Client: The target is an HTH cro/C1-type domain-containing protein from Hyphomicrobiales.

Its sequence: MLTTGYQLAAARALIGMDQATLATLANVSADTIQSLEASKHEAIGGPVQSVKAVQTALEKEGVEFLNHGQPGVRLKNGAEGSGSITVEELTSENDE

The starting minibinder: MIVRLELEIGGGTLIIEIDAENFTESILSNLRDVMRDDFGLSPEETERALKKFVREIRKARAS

The two are predicted to dock like this:
């Protein structure tokens, strides 16, 4: 269940979606998305229908919201074809 | 296989999980940006967490 602003920001990062696009998909204003994310680690305090619409839109994109004692997000769906990811970019050990 | 990144940010913990096969450079870049810009993690904290996450993803994809 989507309960924190940080969950929302992380969900958008996982699918590469900006606030304006999410607003369109959830049929809410971009200002609404910004307000929800401003809750950060605290409970989201927006209209319940808006929060539900946002959560539903992200779930359709493959996001799952986690709350097993800690707020979380998971990206479940894979478009396949992401095979050999260049994980080397983060460490010089794998630099060519 | 699902790989988990646990972030300690502000006054709480945030869990990020992804199927290792879905991980892309774009997702990595997006996570780096949100951790730095929205979550307020230092460059060092961000890179350390992501390096560990990427290592686990490589391991999961190899298994």
């Amino acid at each position: 269940m989507l309960t924190t602003g940080y969950q929302l920001a992380a969900a958008r990062a996982l699918i590469g979606m900006d606030q304006a696009t999410l607003a369109t998909l959830a049929n809410v204003s971009a200002d609404t998305i910004q307000s929800l994310e401003a809750s950060k680690h605290e409970a989201i305090g927006g209209p319940v229908q808006s929060v539900k619409a946002v959560q539903t839109a992200l779930e359709k994109e493959g996001v799952e919201f986690l709350n097993h004692g800690q707020p979380g997000v998971r990206l479940k769906n894979g478009a396949e074809g992401s095979g050999s990811i260049t994980v080397e970019e983060l460490t010089s050990e794998n630099d060519e | 296989m699902i790989v988990r990144l646990e972030l300690e940010i502000g006054g709480g913990t945030l869990i990020i999980e992804i199927d290792a096969e879905n991980f892309t450079e774009s997702i990595l870049s997006n996570l780096r940006d949100v951790m730095r810009d929205d979550f307020g993690l230092s460059p060092e904290e961000t890179e350390r967490a992501l390096k560990k996450f990427v290592r686990e993803i490589r391991k999961a994809r190899a298994s």

Consultant: All the structures and outcomes here are computed predictions, not lab measurements.

Client: Can G10D+G12R+V34L be regarded as beneficial for engaging the target?

Consultant: Yes, it is predicted to be beneficial, and becomes the incumbent. In binder helix 1, Leu34 keeps valine's contacts with target Ala9 and Ala13 and also reaches Ala10. Neither glycine has a steady partner, whereas Asp10 grazes target His41, and Arg12 rests against it and forms a salt bridge with target Glu42. The pose shifts too, so no single edit gets the credit.

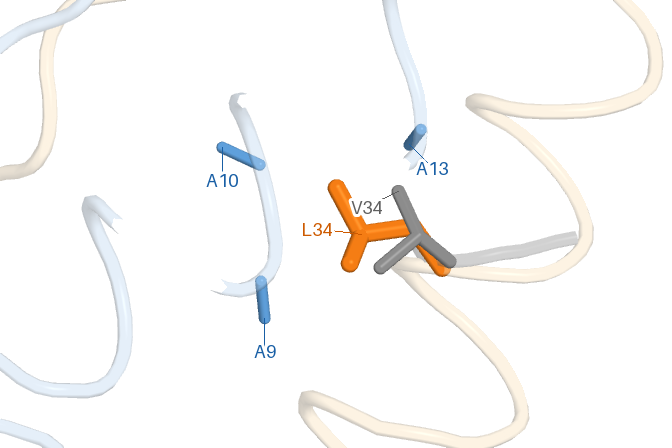
V34L, old side chain gray and new orange, with target Ala9, Ala10 and Ala13 in blue. Each close-up shows one of several predicted models, with close polar atoms joined by dashes; some don't hold up in repeat predictions, and the text doesn't count them.

Client: Does D38F+R55S+R58N make the binder stickier?

Consultant: No, it is modelled as about equally sticky, so the incumbent stays. Binder Asp38 sits near the like-charged target Glu37, while Phe38 lies against target Tyr6, Ala9 and Glu37. In binder helix 2, position 55 has no partner either way, and Asn58 loses a faint touch on target Thr91. The pose moves, and the contacts don't explain the lack of gain.

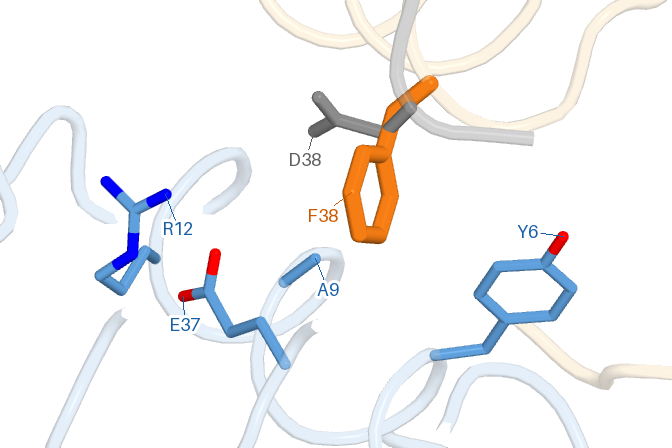
D38F with target Tyr6, Ala9, Arg12 and Glu37.

Client: Before I order L34V+F39L, does it hurt binding?

Consultant: Yes, predicted binding suffers, so leave it off. Returning to Val34 gives up target Ala10, while Leu39 still meets target Tyr6, as phenylalanine does. The smaller side chains may cover this target helix less fully.

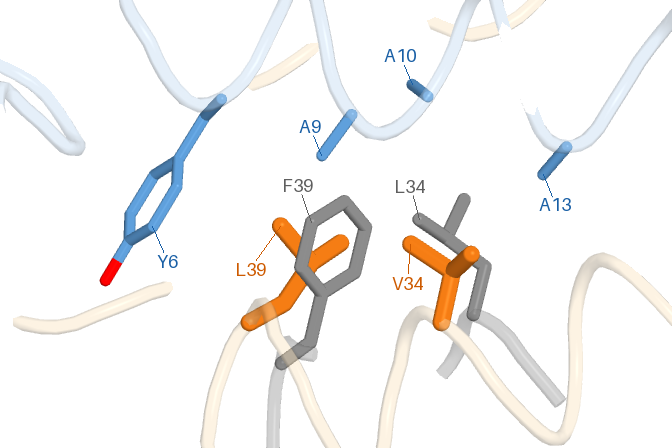
L34V+F39L with target Tyr6, Ala9, Ala10 and Ala13.

Client: Would I15A+E17P+N22V bind weaker than the incumbent, or stronger?

Consultant: Far weaker, by prediction, and it is dropped. In binder strand 2, Glu17 makes backbone hydrogen bonds to target Val73 and Leu75 and a salt bridge to Arg74. Proline, lacking both an amide hydrogen and a charge, loses them all, which is the likeliest cause. Ala15 retains isoleucine's backbone bonds, and Val22 firms up a light loop contact with target Leu75.

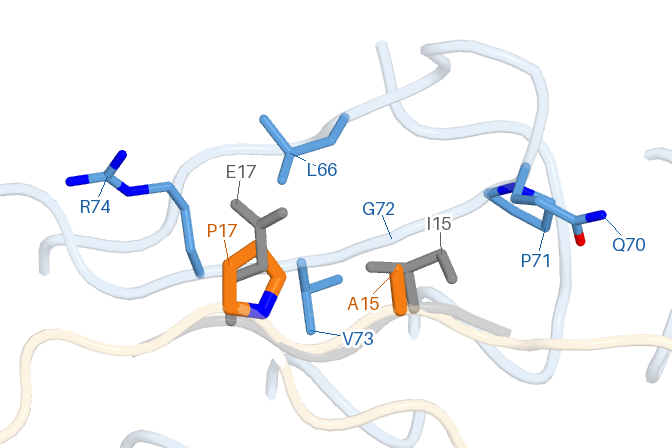
I15A+E17P with target Leu66, Pro71, Val73 and Arg74.

Client: Does L14F+D38T disrupt association with the target?

Consultant: No, modelled association is promoted, and this is the new incumbent. The binder's Leu14, on strand 2, touches target Tyr6, Gln7 and Pro71; the broader Phe14 ring adds Ala10 and Gly72. Thr38 removes the negative charge near target Glu37 and meets Tyr6. Either edit could be responsible.

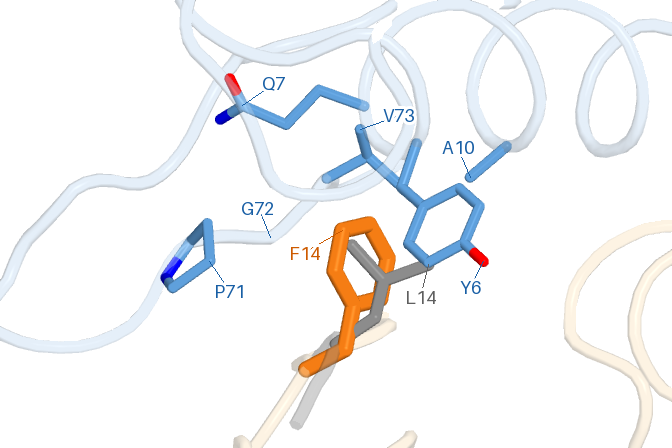
L14F with target Tyr6, Gln7, Ala10, Pro71 and Gly72.

Client: Is I15M+R58K+R61F beneficial for engagement?

Consultant: No, it is computed to be detrimental, and is discarded. Met15 preserves the backbone bonds to target Pro71 and Val73. Both helix 2 arginines lean on target Val87, and neither replacement does, which may account for the decline.

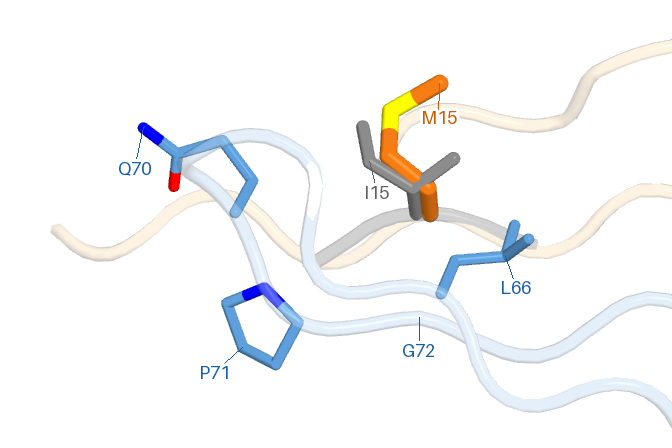
I15M with target Leu66, Gln70, Pro71 and Gly72.

Client: Does I2T+I16L+F39Y make it stickier?

Consultant: No, less sticky in the prediction, so the incumbent holds. Thr2 turns a faint contact with target Arg74 into a hydrogen bond, Tyr39 adds one to the backbone of target Tyr6, and Leu16, like isoleucine, only skims the target. However, binder Asp19 takes over Glu17's salt bridge with Arg74, and binder Thr38 leaves Tyr6. New hydrogen bonds need not mean a better interface.

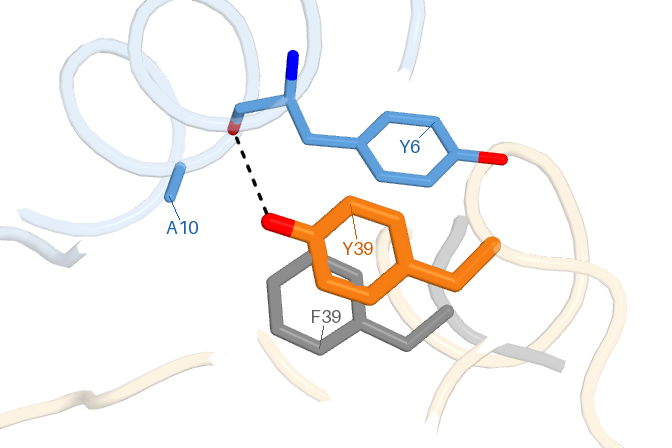
F39Y with target Tyr6 and Ala10.

Client: Before I15L+E17H+L34R goes on the order sheet, does it hurt binding?

Consultant: Yes, predicted binding suffers badly, so skip it. Leu15 and His17 maintain the backbone pairing, but histidine forfeits the salt bridge to target Arg74. Arg34 abandons the target's alanine patch and brings a positive charge near the target's own Arg12. Both changes in charge plausibly contribute.

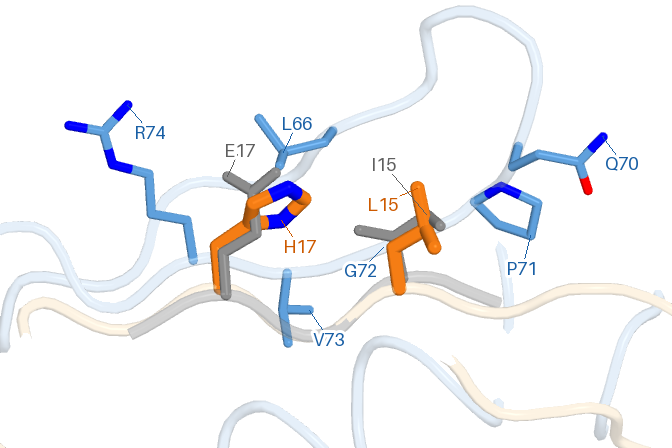
I15L+E17H with target Leu66, Gln70, Val73 and Arg74.

Client: Would M1S+A49E bind weaker or stronger?

Consultant: Stronger is the expectation, and both edits carry forward. Neither position, at the binder's N-terminus or in helix 2, has a steady target contact before or after. Binder Ile18 moves from target Leu75 to target Leu14, and binder Val54 gains target Leu90, but the contacts offer no clear explanation.

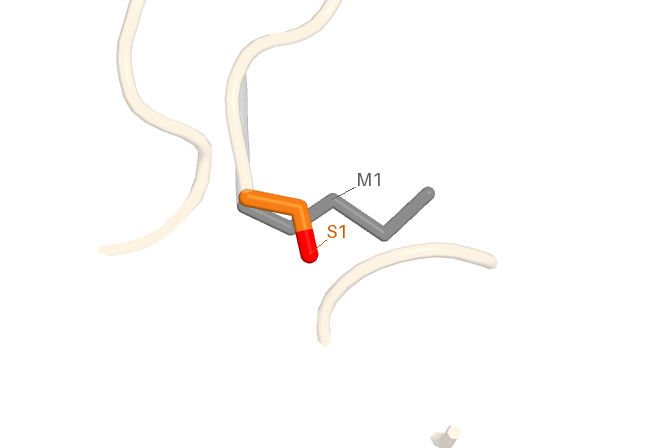
M1S, with no target residue near enough to draw.

Client: Does I9A+F14V+I16T disrupt association?

Consultant: Yes, modelled association is severely disrupted, and the incumbent remains. Of Phe14's target partners, Val14 retains only Tyr6. Ala9, on strand 1, keeps its backbone bond to target His41 but no longer nestles against it. Thr16 puts a polar group beside target Leu14 and Val73, and the salt bridge to target Glu42 disappears. Lost hydrophobic bulk is a likely reason.

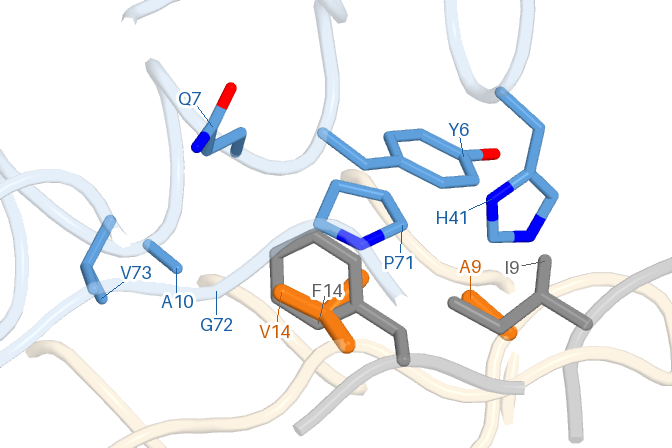
I9A+F14V with target Tyr6, Gln7, Ala10, His41 and Pro71.

Client: Can F23V+E25Q be regarded as beneficial?

Consultant: No, it is predicted to be inconsequential, and is not kept. In the binder's loop, Val23 trades phenylalanine's contact with target Val87 for glancing ones with Ile85 and Leu90. Gln25 hydrogen-bonds to the backbone of target Thr91, where glutamate has no steady partner. Loss and gain may cancel.

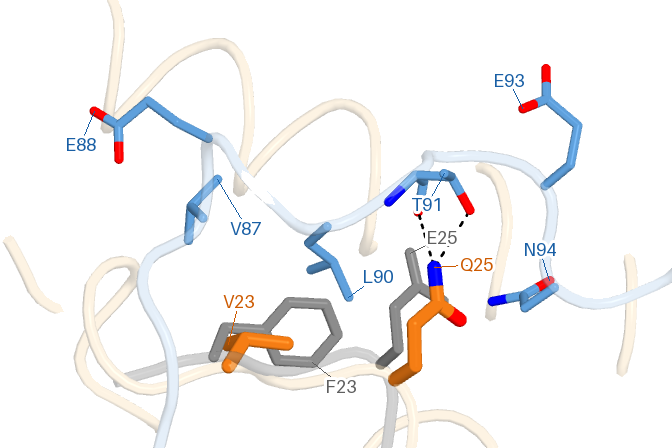
F23V+E25Q with target Val87, Leu90 and Thr91.

Client: Does D19Y+T24K make the binder stickier?

Consultant: No, about equally sticky as modelled, so nothing changes. Tyr19 exchanges aspartate's backbone bond with target Leu75 for contact with Lys76 and Asn77. Lys24 rests on target Ile85, just as threonine does.

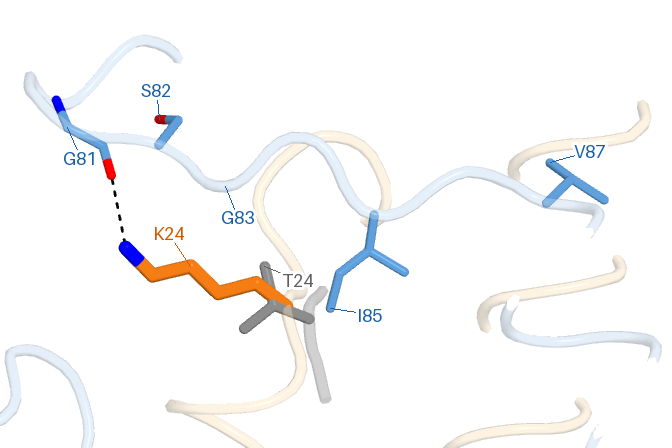
T24K with target Gly83, Ile85 and Val87.

Client: Before I order F14H+R61V, does it hurt binding?

Consultant: Yes, computed binding suffers, so keep the incumbent. His14 holds target Tyr6, Pro71 and Gly72 but lets go of Gln7 and Ala10, suggesting that a smaller, more polar ring fits less well. Val61 also loses arginine's light contact with target Thr86 and Val87, so the blame may be shared.

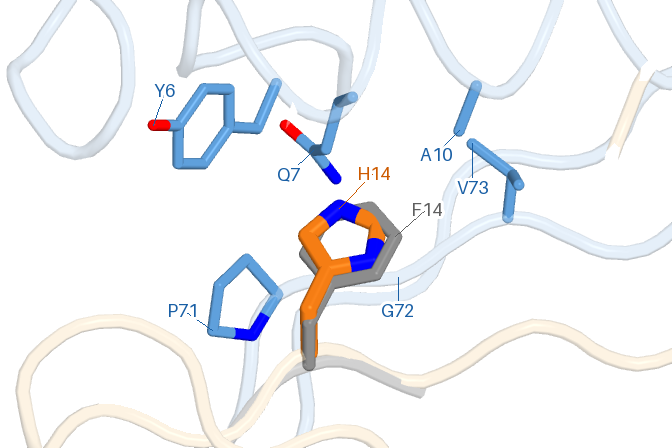
F14H with target Tyr6, Gln7, Ala10, Pro71 and Gly72.

Client: Would I16M+R61L bind weaker or stronger?

Consultant: Weaker, the prediction says, and it is set aside. Met16 keeps isoleucine's contact with target Leu14 and adds Val73, and Leu61 sits against target Val87, which arginine only brushes. Elsewhere, binder Thr24 loses target Ile85, but the contacts don't clearly explain this result.

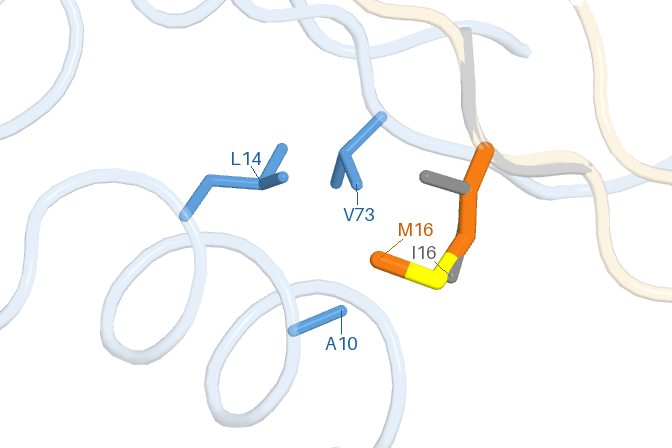
I16M with target Ala10, Leu14 and Val73.

Client: Does F23L+T24A+R61Q disrupt association?

Consultant: Yes, it is expected to, so the incumbent stands. Binder Phe23 and Thr24 lie against target Val87 and Ile85 respectively, and Arg61 grazes the same stretch. None of the replacements holds a steady contact, which probably leaves these hydrophobic target residues less covered.

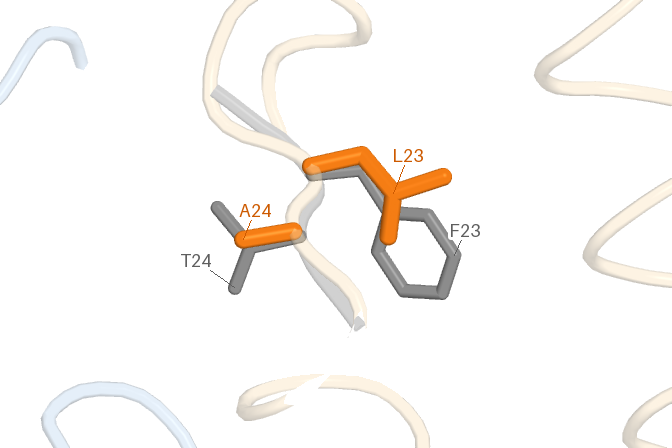
F23L+T24A, with the old binder laid onto the new pose and no target residue near enough to draw.

Client: Is E21W+N22V+S63Q beneficial for engagement?

Consultant: Yes, it is predicted to be beneficial, and becomes the incumbent. In the binder's loop, Val22 swaps asparagine's hydrogen bond to the backbone of target Lys76 for hydrophobic contact with Leu75. Trp21 gains a faint touch on target Gly81, and position 63 stays without a partner. Val22 may help, but it is never tried alone and also appears in the much poorer Pro17 variant.

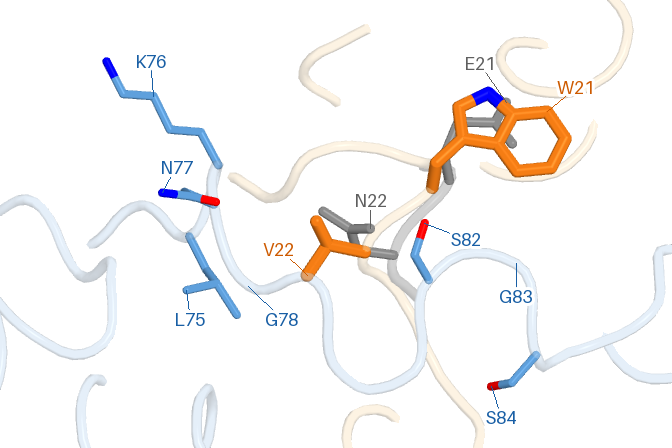
E21W+N22V with target Leu75, Lys76 and Asn77.

Client: Which design is best overall, and what does this target want?

Consultant: This incumbent, predicted to be far better than the start, with a confidently modelled interface. It carries M1S+G10D+G12R+L14F+E21W+N22V+V34L+D38T+A49E+S63Q.

Its sequence: SIVRLELEIDGRTFIIEIDAWVFTESILSNLRDLMRDTFGLSPEETERELKKFVREIRKARAQ

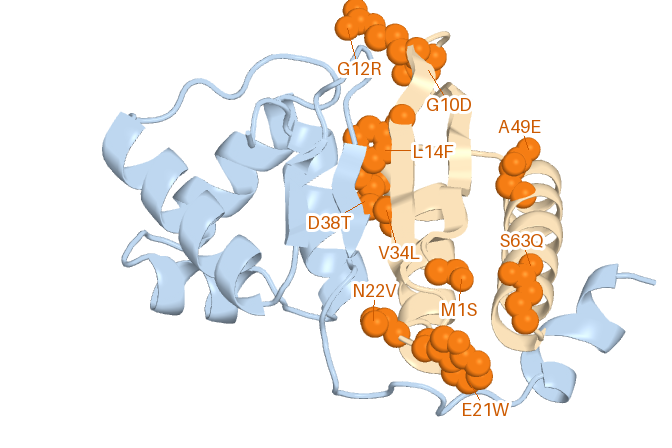
The final complex, target pale blue and binder pale orange, with side chains that differ from the start as orange spheres.

Consultant: Since the edits come in groups, preferences at single positions are inferences. The predictions favor a binder strand whose backbone at 15, 17 and 19 pairs with target Pro71, Val73 and Leu75, with binder Glu17 and Arg12 matching the charges of target Arg74 and Glu42.

They also favor generous hydrophobic cover of the target's first helix: binder Phe14 spanning target Tyr6, Ala10 and Pro71, Leu34 on the alanine patch, and Ile9, Phe39 and an uncharged Thr38 around Tyr6. Farther along, they favor keeping binder Ile16, with Val22 against target Leu75, and binder Phe23, Thr24, Arg58 and Arg61 along target Ile85 to Thr91.

They disfavor designs with proline or histidine at binder position 17, a positive charge at 34, or smaller or more polar side chains at 9, 14 and 16.